# An antibody Fv variant series against a Eubacteriales transporter

The target is a transporter from Eubacteriales.

Target sequence: MYYYSQMPKPPKGPPPSFTPKKSSGSKLKLGPGPSPMAVDPGSIRFCLYKFTYIWLRDGRGFWTFLMYVGPRSVSGFRWQRNRWVFFGTDLRNIDSFFCK

Starting Fv, numbered sequentially along each chain: VH: QVQLVESGGGVVRPGRSLRLSCAASGFTFSSYNMNWVRQAPGKGLEWVAYIKYDGSEKYYRDSVKGRFTISRDDSKNTLYLQMNSLRTEDTAVYYCARDLNDGSIYDYFDKNMSVWGLGTTVTVSS VL: DIVMTQSPLSLSVTPGEPASISCRSSQSLLSDFGVSALDWYLQKPGHSPQLLIYLVFLRDSGVPDRFSGSGSGTEYTLKISRVEAEDVGVYYCMQSASGSYTFGQGTKLEIK

Backbone model:
Amino acid sequence: MYYYSQMPKPPKGPPPSFTPKKSSGSKLKLGPGPSPMAVDPGSIRFCLYKFTYIWLRDGRGFWTFLMYVGPRSVSGFRWQRNRWVFFGTDLRNIDSFFCK
Amino acid sequence: QVQLVESGGGVVRPGRSLRLSCAASGFTFSSYNMNWVRQAPGKGLEWVAYIKYDGSEKYYRDSVKGRFTISRDDSKNTLYLQMNSLRTEDTAVYYCARDLNDGSIYDYFDKNMSVWGLGTTVTVSS
Amino acid sequence: DIVMTQSPLSLSVTPGEPASISCRSSQSLLSDFGVSALDWYLQKPGHSPQLLIYLVFLRDSGVPDRFSGSGSGTEYTLKISRVEAEDVGVYYCMQSASGSYTFGQGTKLEIK
Repeated sequence: MYYYSQMPKPPKGPPPSFTPKKSSGSKLKLGPGPSPMAVDPGSIRFCLYKFTYIWLRDGRGFWTFLMYVGPRSVSGFRWQRNRWVFFGTDLRNIDSFFCK
Repeated sequence: QVQLVESGGGVVRPGRSLRLSCAASGFTFSSYNMNWVRQAPGKGLEWVAYIKYDGSEKYYRDSVKGRFTISRDDSKNTLYLQMNSLRTEDTAVYYCARDLNDGSIYDYFDKNMSVWGLGTTVTVSS
Repeated sequence: DIVMTQSPLSLSVTPGEPASISCRSSQSLLSDFGVSALDWYLQKPGHSPQLLIYLVFLRDSGVPDRFSGSGSGTEYTLKISRVEAEDVGVYYCMQSASGSYTFGQGTKLEIK
């Protein structure tokens, strides 16, 4: 699915019950290009339609289910207070990620 | 409780000025982008102006550029609209509306204009 | 400016029947996040506008699930599966894809 045209369906069940170690995750690095905040989405794109744990640059982490990876963004669902909530974030906010 | 209360409306002649105020309470005003939206009698909604949470960006509808100035004072939790050179077509109810929580980079997919005031009426007539 | 065009401008519906309102934009509202910057507002008689649906299909808190939104690109639809008496008012679509927001003309919903 290239774009959301209607409310997508969340995963039927909760995410994995464990929290991965940050050292097991992959870094999402800012590139040196014309914009100092440029980010390469290439590695996180492999996490599409997988449970993906994301660590934000402020240190917060949460389980997600990614359904869209754009040039500067990801979106899908994040696990929050025992439910899946539609969410998205700029790639510049992501420090690292882990998917299985 | 999240609340927006507008004031400063009134009846004025063309060419005069008014300053509208919008007092915010119940949320962290300094984190939110803000808007003014107006509605002429019997007409639809018309966006007027926008100000970013940190005041760094302001946008206006073409018909008010150069005449209206949006501003904010975070120490008073107050949004302003200075309206100069008023015209009869500026007659409307003016609403302030809370926009995105742009002051937090985690609040992606947040709501545009989820909180509205009750409005203040501006009448410009000769 | 992005022009927003609503259809129909007026709608009279028997209670319990469905209603559908269309909104067309003069250019694409798609964002970098895969959703369009398109909202729906309701203004009930004598009241301030209230948000119903944001980002095409997300219902605001307290909005009944009989309201749904869909669309992408330049064409968007608000549907009410069963119209109730409290749904009376004027419905507006609005784009926030640019720094200059624009509303549609409004669609007045009445009970027949």

All structures and binding outcomes here are predictions from modeled target–antibody complexes, not measurements.

Trial 1. Light G34I ranks far worse than the starting design, which remains the current lead. In CDR-L1, light G34 forms a main-chain hydrogen bond with the backbone of target Y4, whereas the variant cannot be placed reliably on the target. A branched side chain may obstruct this close approach or disfavor a loop conformation open to glycine.

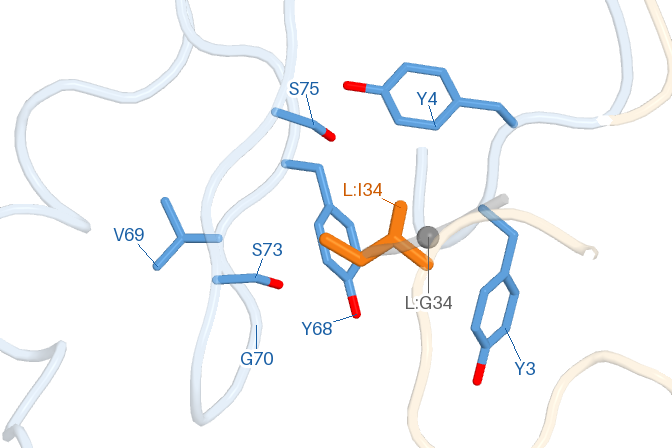
Light G34I laid onto the earlier pose near target Y3, Y4 and Y68, with the old residue gray, the new one orange and target residues blue. These views use one predicted model apiece and draw its polar contacts as dashes; the text goes by what most predictions agree on, which may be fewer bonds.

Trial 2. Heavy F109S + light F57L is predicted to bind far worse. In the current lead, heavy F109 in CDR-H3 rests on target strand residues S75 and F86 to G88, while light F57 in CDR-L2 lies against target Y4 to P8 and F86. No dependable complex emerges without these rings. Lost packing is a plausible cause, though either edit could be responsible.

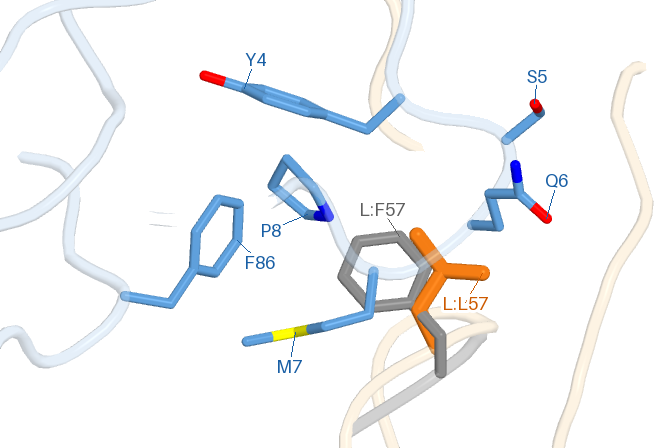
Light F57L superimposed on the earlier pose, with target Y4 to P8 and F86.

Trial 3. Heavy Y106L + D110F gives a large predicted gain, and both edits are carried forward. The pose shifts, and heavy residue 106 leaves target L56 and D58 for F87, a suitably nonpolar partner for leucine. The backbone of heavy S104 gains a hydrogen bond to target R60, heavy I105 meets target R78, and light L55 reaches target F86. Meanwhile, heavy Y108 releases target G88 and T89, and heavy F109 leaves target S75. Heavy residue 110 has no persistent contact before or after, so any effect there is probably indirect. The gain cannot be assigned to either edit alone.

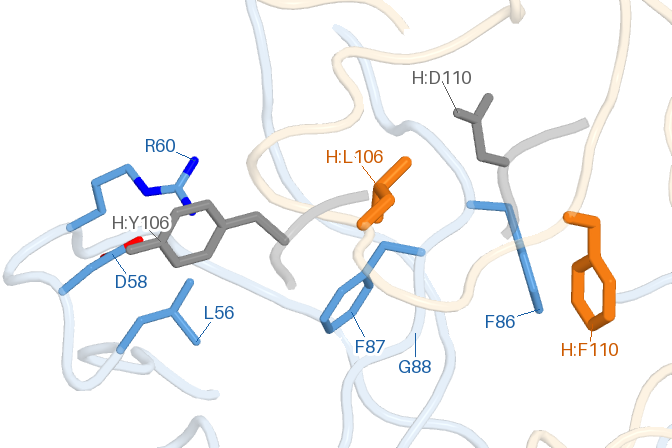
Heavy Y106L + D110F with target L56, D58, R60 and F86 to G88.

Trial 4. Heavy S104G + light F33W is predicted to impair binding severely. In the current lead, heavy S104 hydrogen bonds through its backbone to target R60. Light F33 sits against target S73, G88 and T89, with a backbone hydrogen bond to S75. The variant's placement is uncertain. Tryptophan may be too large for this strand surface, or glycine may loosen CDR-H3.

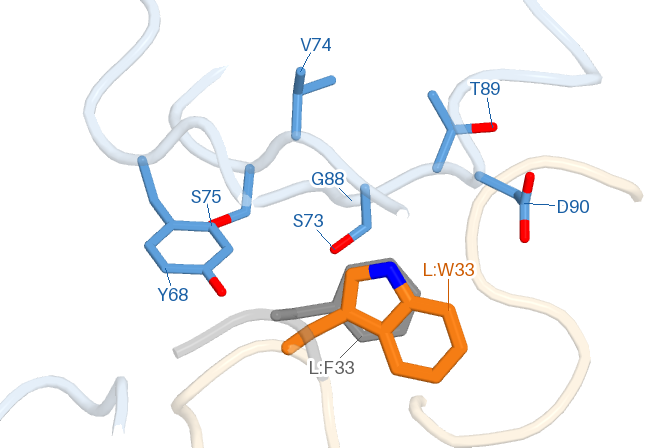
Light F33W beside target S73, S75, G88 and T89.

Trial 5. Light Y54I + F57E ranks far worse. Light Y54, a framework residue, has no lasting target contact, while light F57 covers the target loop from Y4 to P8. Modeling finds no convincing arrangement for the variant. A carboxylate would probably suit target M7 and P8 poorly, although the framework edit could also disturb CDR-L2.

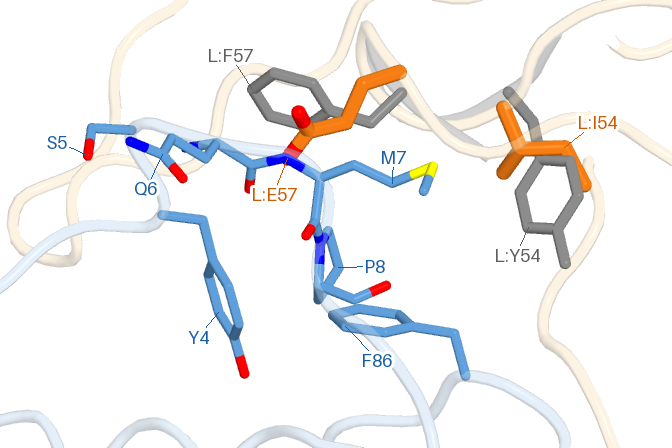
Light Y54I + F57E laid onto the earlier pose, with target Y4 to P8 and F86.

Trial 6. Heavy N101K is predicted to bind worse. The asparagine touches target V85, but the lysine finds no stable partner. Further along CDR-H3, heavy S104 loses its hydrogen bond to target R60, heavy I105 moves from target R78 to N93, and heavy L106 moves from target F87 to R60. The longer, charged side chain thus appears to alter how the loop sits.

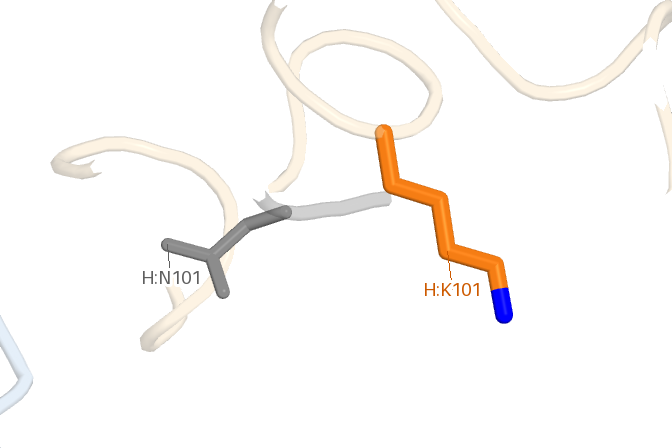
Heavy N101K, with the old binder laid onto the new pose and no target residue near enough to draw.

Trial 7. Light L30I + V35T brings a large predicted loss. In the current lead, light L30 only grazes target Y3, whereas light V35 nestles against target Y4 and F86. The variant has no well-defined binding mode. Threonine keeps the shape of valine but would put a hydroxyl against aromatic rings, a possible penalty that this pairing does not isolate.

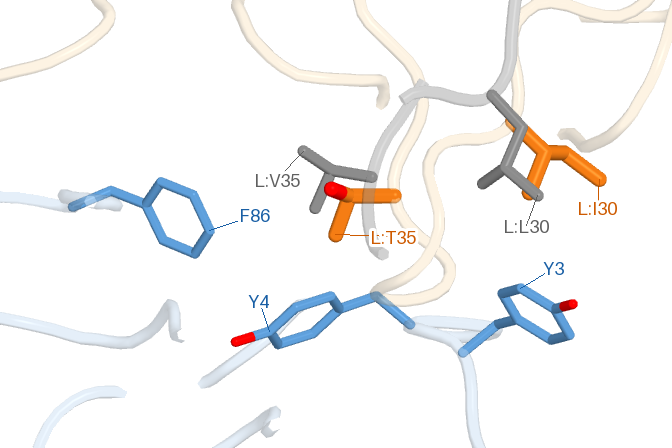
Light L30I + V35T overlaid on the earlier pose, with target Y3, Y4 and F86.

Trial 8. With heavy S104E + light F33T, the design ranks far worse. Its modeled complex is too uncertain to show whether the heavy S104 hydrogen bond to target R60 survives. Threonine probably covers less of target S73, G88 and T89 than light F33 does, but the new charge in CDR-H3 may also contribute.

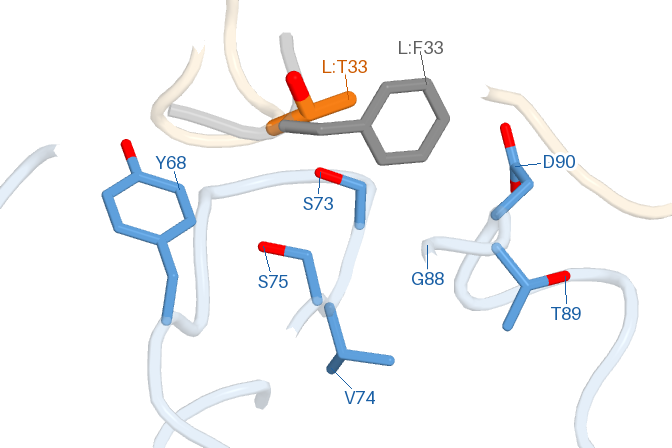
Light F33T near target S73 to S75 and G88 to D90.

Trial 9. Light G34P + F57Y is predicted to bind far worse. Both original residues engage the target's N-terminal loop, and the variant yields no trustworthy pose. Proline restricts the backbone and lacks an amide hydrogen, either of which could disrupt pairing with target Y4. The effect of the added tyrosine hydroxyl cannot be judged separately.

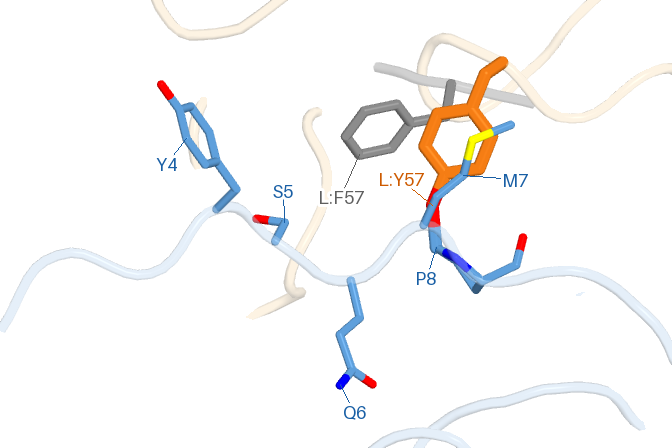
Light F57Y alongside target Y4 to P8.

Trial 10. Light F33S produces a large predicted loss. Serine keeps the backbone hydrogen bond to target S75 and adds one to S73, but the ring's packing against target S73, G88 and T89 disappears. Heavy I105 and L106 also lose target R78 and F87, respectively. Hydrogen bonding apparently cannot replace nonpolar coverage of these strands.

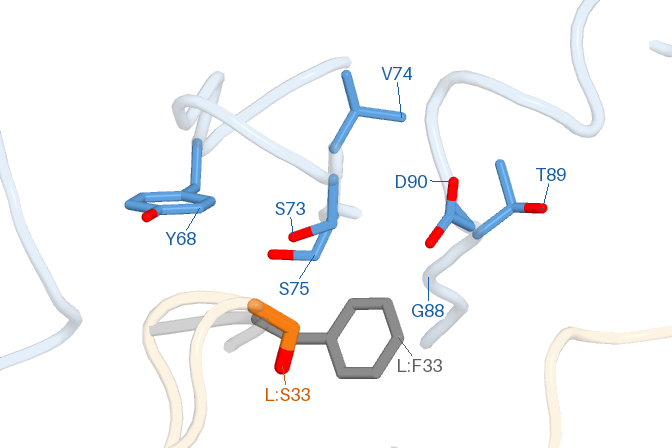
Light F33S with target S73, S75, G88 and T89.

Trial 11. Light F33V ranks worse. Valine retains the backbone hydrogen bond to target S75 and leans on S75 and G88, but no longer covers S73 or T89. Neighboring light D32 loses its backbone hydrogen bond to target S73. The loss is milder than with serine, suggesting that a small hydrophobic group partly substitutes for the ring.

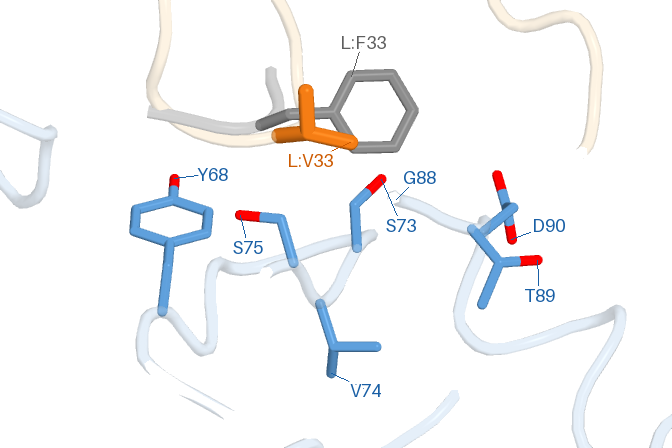
Light F33V among target S73 to S75, G88 and T89.

Trial 12. Light V35Y + Y54L is predicted to impair binding greatly. Light V35 fits against target Y4 and F86 in the current lead, while light Y54 makes no consistent contact. The variant settles into no reliable orientation. Tyrosine may overfill the space that valine occupies, although an indirect framework effect remains possible.

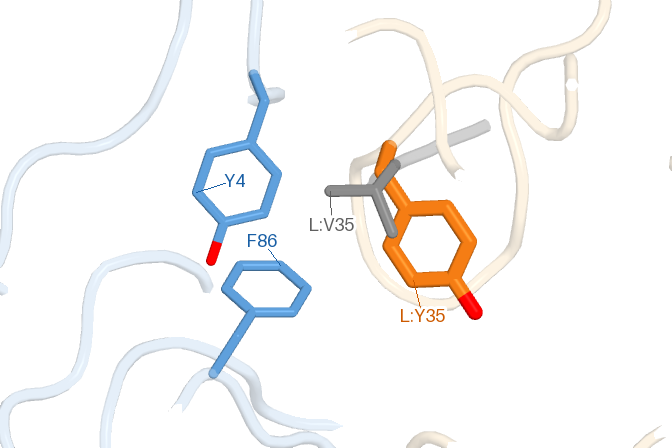
Light V35Y next to target Y4 and F86.

Trial 13. Light V35L + L58Y ranks far worse. Both original side chains touch target F86, with light V35 also meeting target Y4 and light L58 meeting target P8. The variant's contacts cannot be assigned with confidence. Because both edits add bulk around the same target ring, crowding is a reasonable inference.

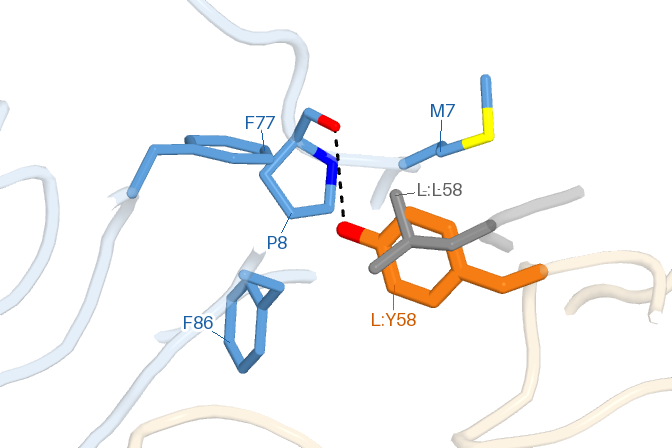
Light L58Y with target M7, P8, F77 and F86.

Trial 14. Light G34F is predicted to bind far worse. Glycine pairs with the main chain of target Y4, and phenylalanine, like isoleucine, leaves no credible complex. These single edits together suggest that the position needs the small size or backbone freedom of glycine, even with aromatic target residues nearby.

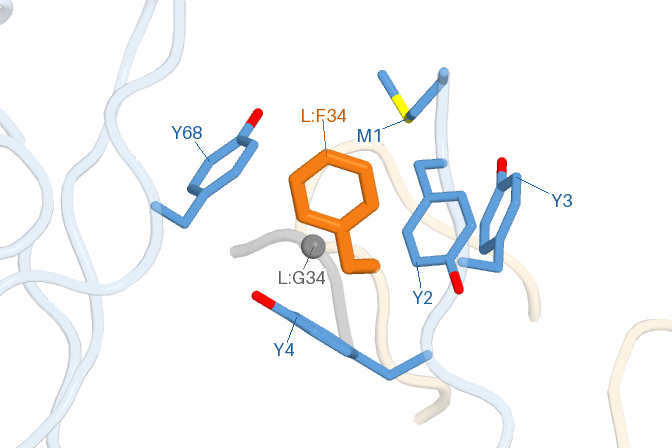
Light G34F near target M1 to Y4 and Y68.

Trial 15. Heavy F109L ranks about the same and is not carried forward. In the current lead the phenylalanine touches only target G88, and leucine has no sustained target contact. That packing therefore seems to contribute little in this pose, although the result does not establish its value in the starting design.

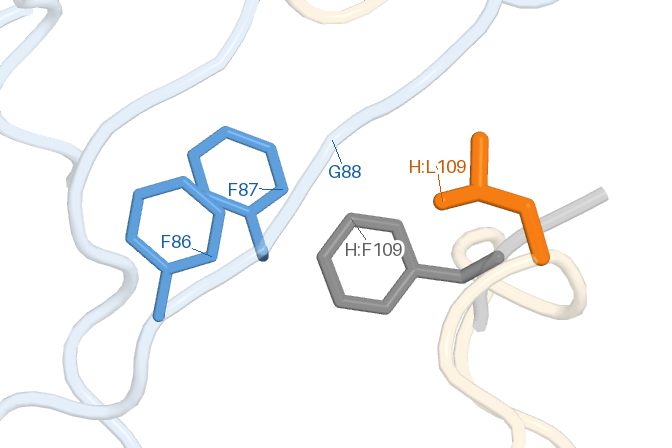
Heavy F109L beside target F86, F87 and G88.

Trial 16. Heavy I105L is predicted to improve binding, and the variant becomes the current lead. Isoleucine lies against target R78, whereas leucine lies against R60. Heavy L106 gives up target F87, gaining packing with D58 and N93 and a backbone hydrogen bond to T89, while heavy S104 loses its bond to target R60. Since the side chains are isomers, moving the branch away from the backbone may let CDR-H3 settle more favorably.

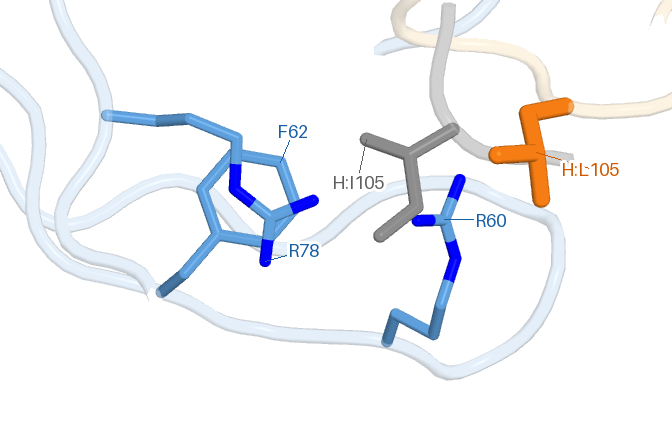
Heavy I105L with target R60, F62 and R78.

Trial 17. Light G34L + F57K gives a large predicted loss. The current lead holds the target's N-terminal loop through the light G34 backbone and the light F57 ring, and the variant cannot be positioned with any certainty. The result agrees with the other glycine replacements, so it says little about lysine by itself.

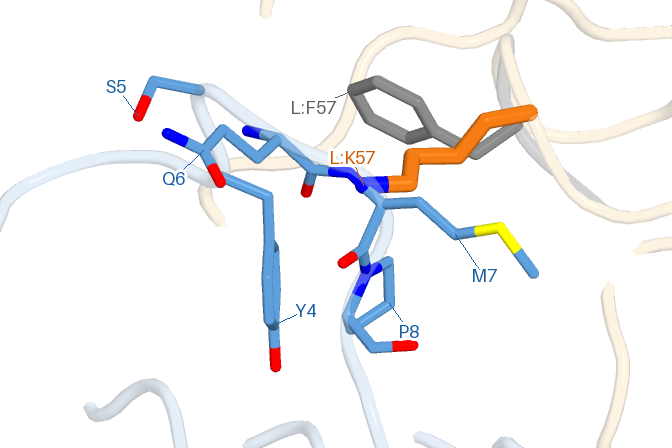
Light F57K laid onto the earlier pose, beside target Y4 to P8.

Trial 18. Light S100R leaves predicted binding essentially unchanged, and the current lead is retained. Neither serine nor arginine at this CDR-L3 position engages the target consistently, which probably explains why the added size and charge are tolerated.

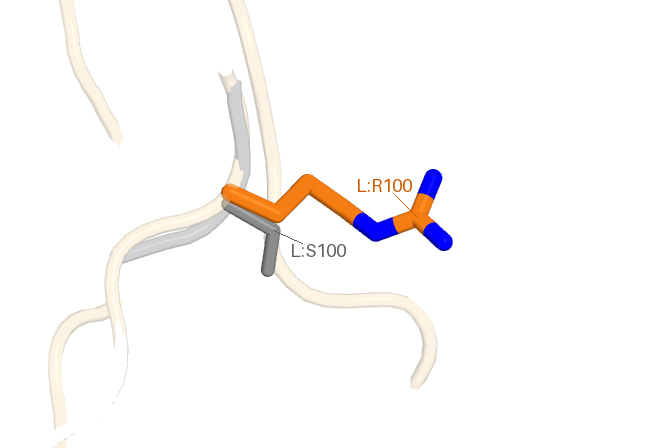
Light S100R, with no target residue close enough to draw.

The best design overall is that of trial 16, which carries heavy I105L + Y106L + D110F and ranks far better than the start. Its interface is predicted with moderate confidence.

Final Fv: VH: QVQLVESGGGVVRPGRSLRLSCAASGFTFSSYNMNWVRQAPGKGLEWVAYIKYDGSEKYYRDSVKGRFTISRDDSKNTLYLQMNSLRTEDTAVYYCARDLNDGSLLDYFFKNMSVWGLGTTVTVSS VL: DIVMTQSPLSLSVTPGEPASISCRSSQSLLSDFGVSALDWYLQKPGHSPQLLIYLVFLRDSGVPDRFSGSGSGTEYTLKISRVEAEDVGVYYCMQSASGSYTFGQGTKLEIK

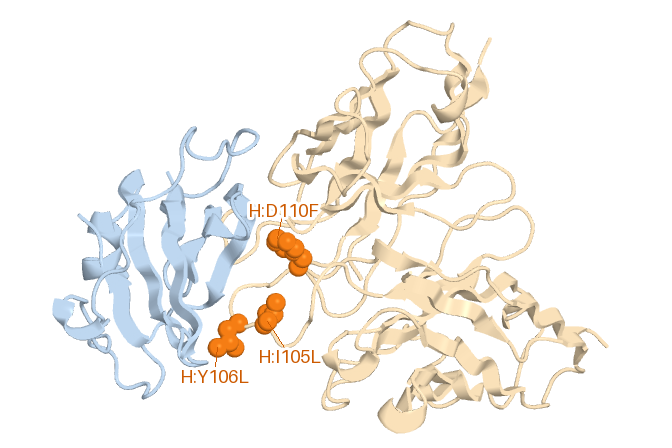
The whole final complex, with the target pale blue, the binder pale orange and side chains that differ from the start as orange spheres.

The predictions favor a light chain that fits closely against both the target's N-terminal loop and its strand surface. The clearest preferences are glycine at light 34, for backbone pairing with target Y4, and phenylalanine at light 33, covering target S73, G88 and T89. Paired edits suggest, less firmly, keeping an aromatic ring at light F57 along target Y4 to P8, and compact hydrophobic side chains at light V35 and L58 around target F86.

In CDR-H3, the models favor leucine at heavy 105 against target R60, and asparagine over lysine at heavy 101. Heavy L106 and F110 are supported only as a pair. The final model also has salt bridges from heavy D107 to target R60 and R78, and from light D32 to target R72, suggesting that acidic side chains suit these positions, although neither is varied. Heavy F109L and light S100R are tolerated without benefit. The changes to avoid, by these predictions, are adding a side chain at light 34, shrinking light 33 and, more tentatively, adding bulk or polarity around target F86.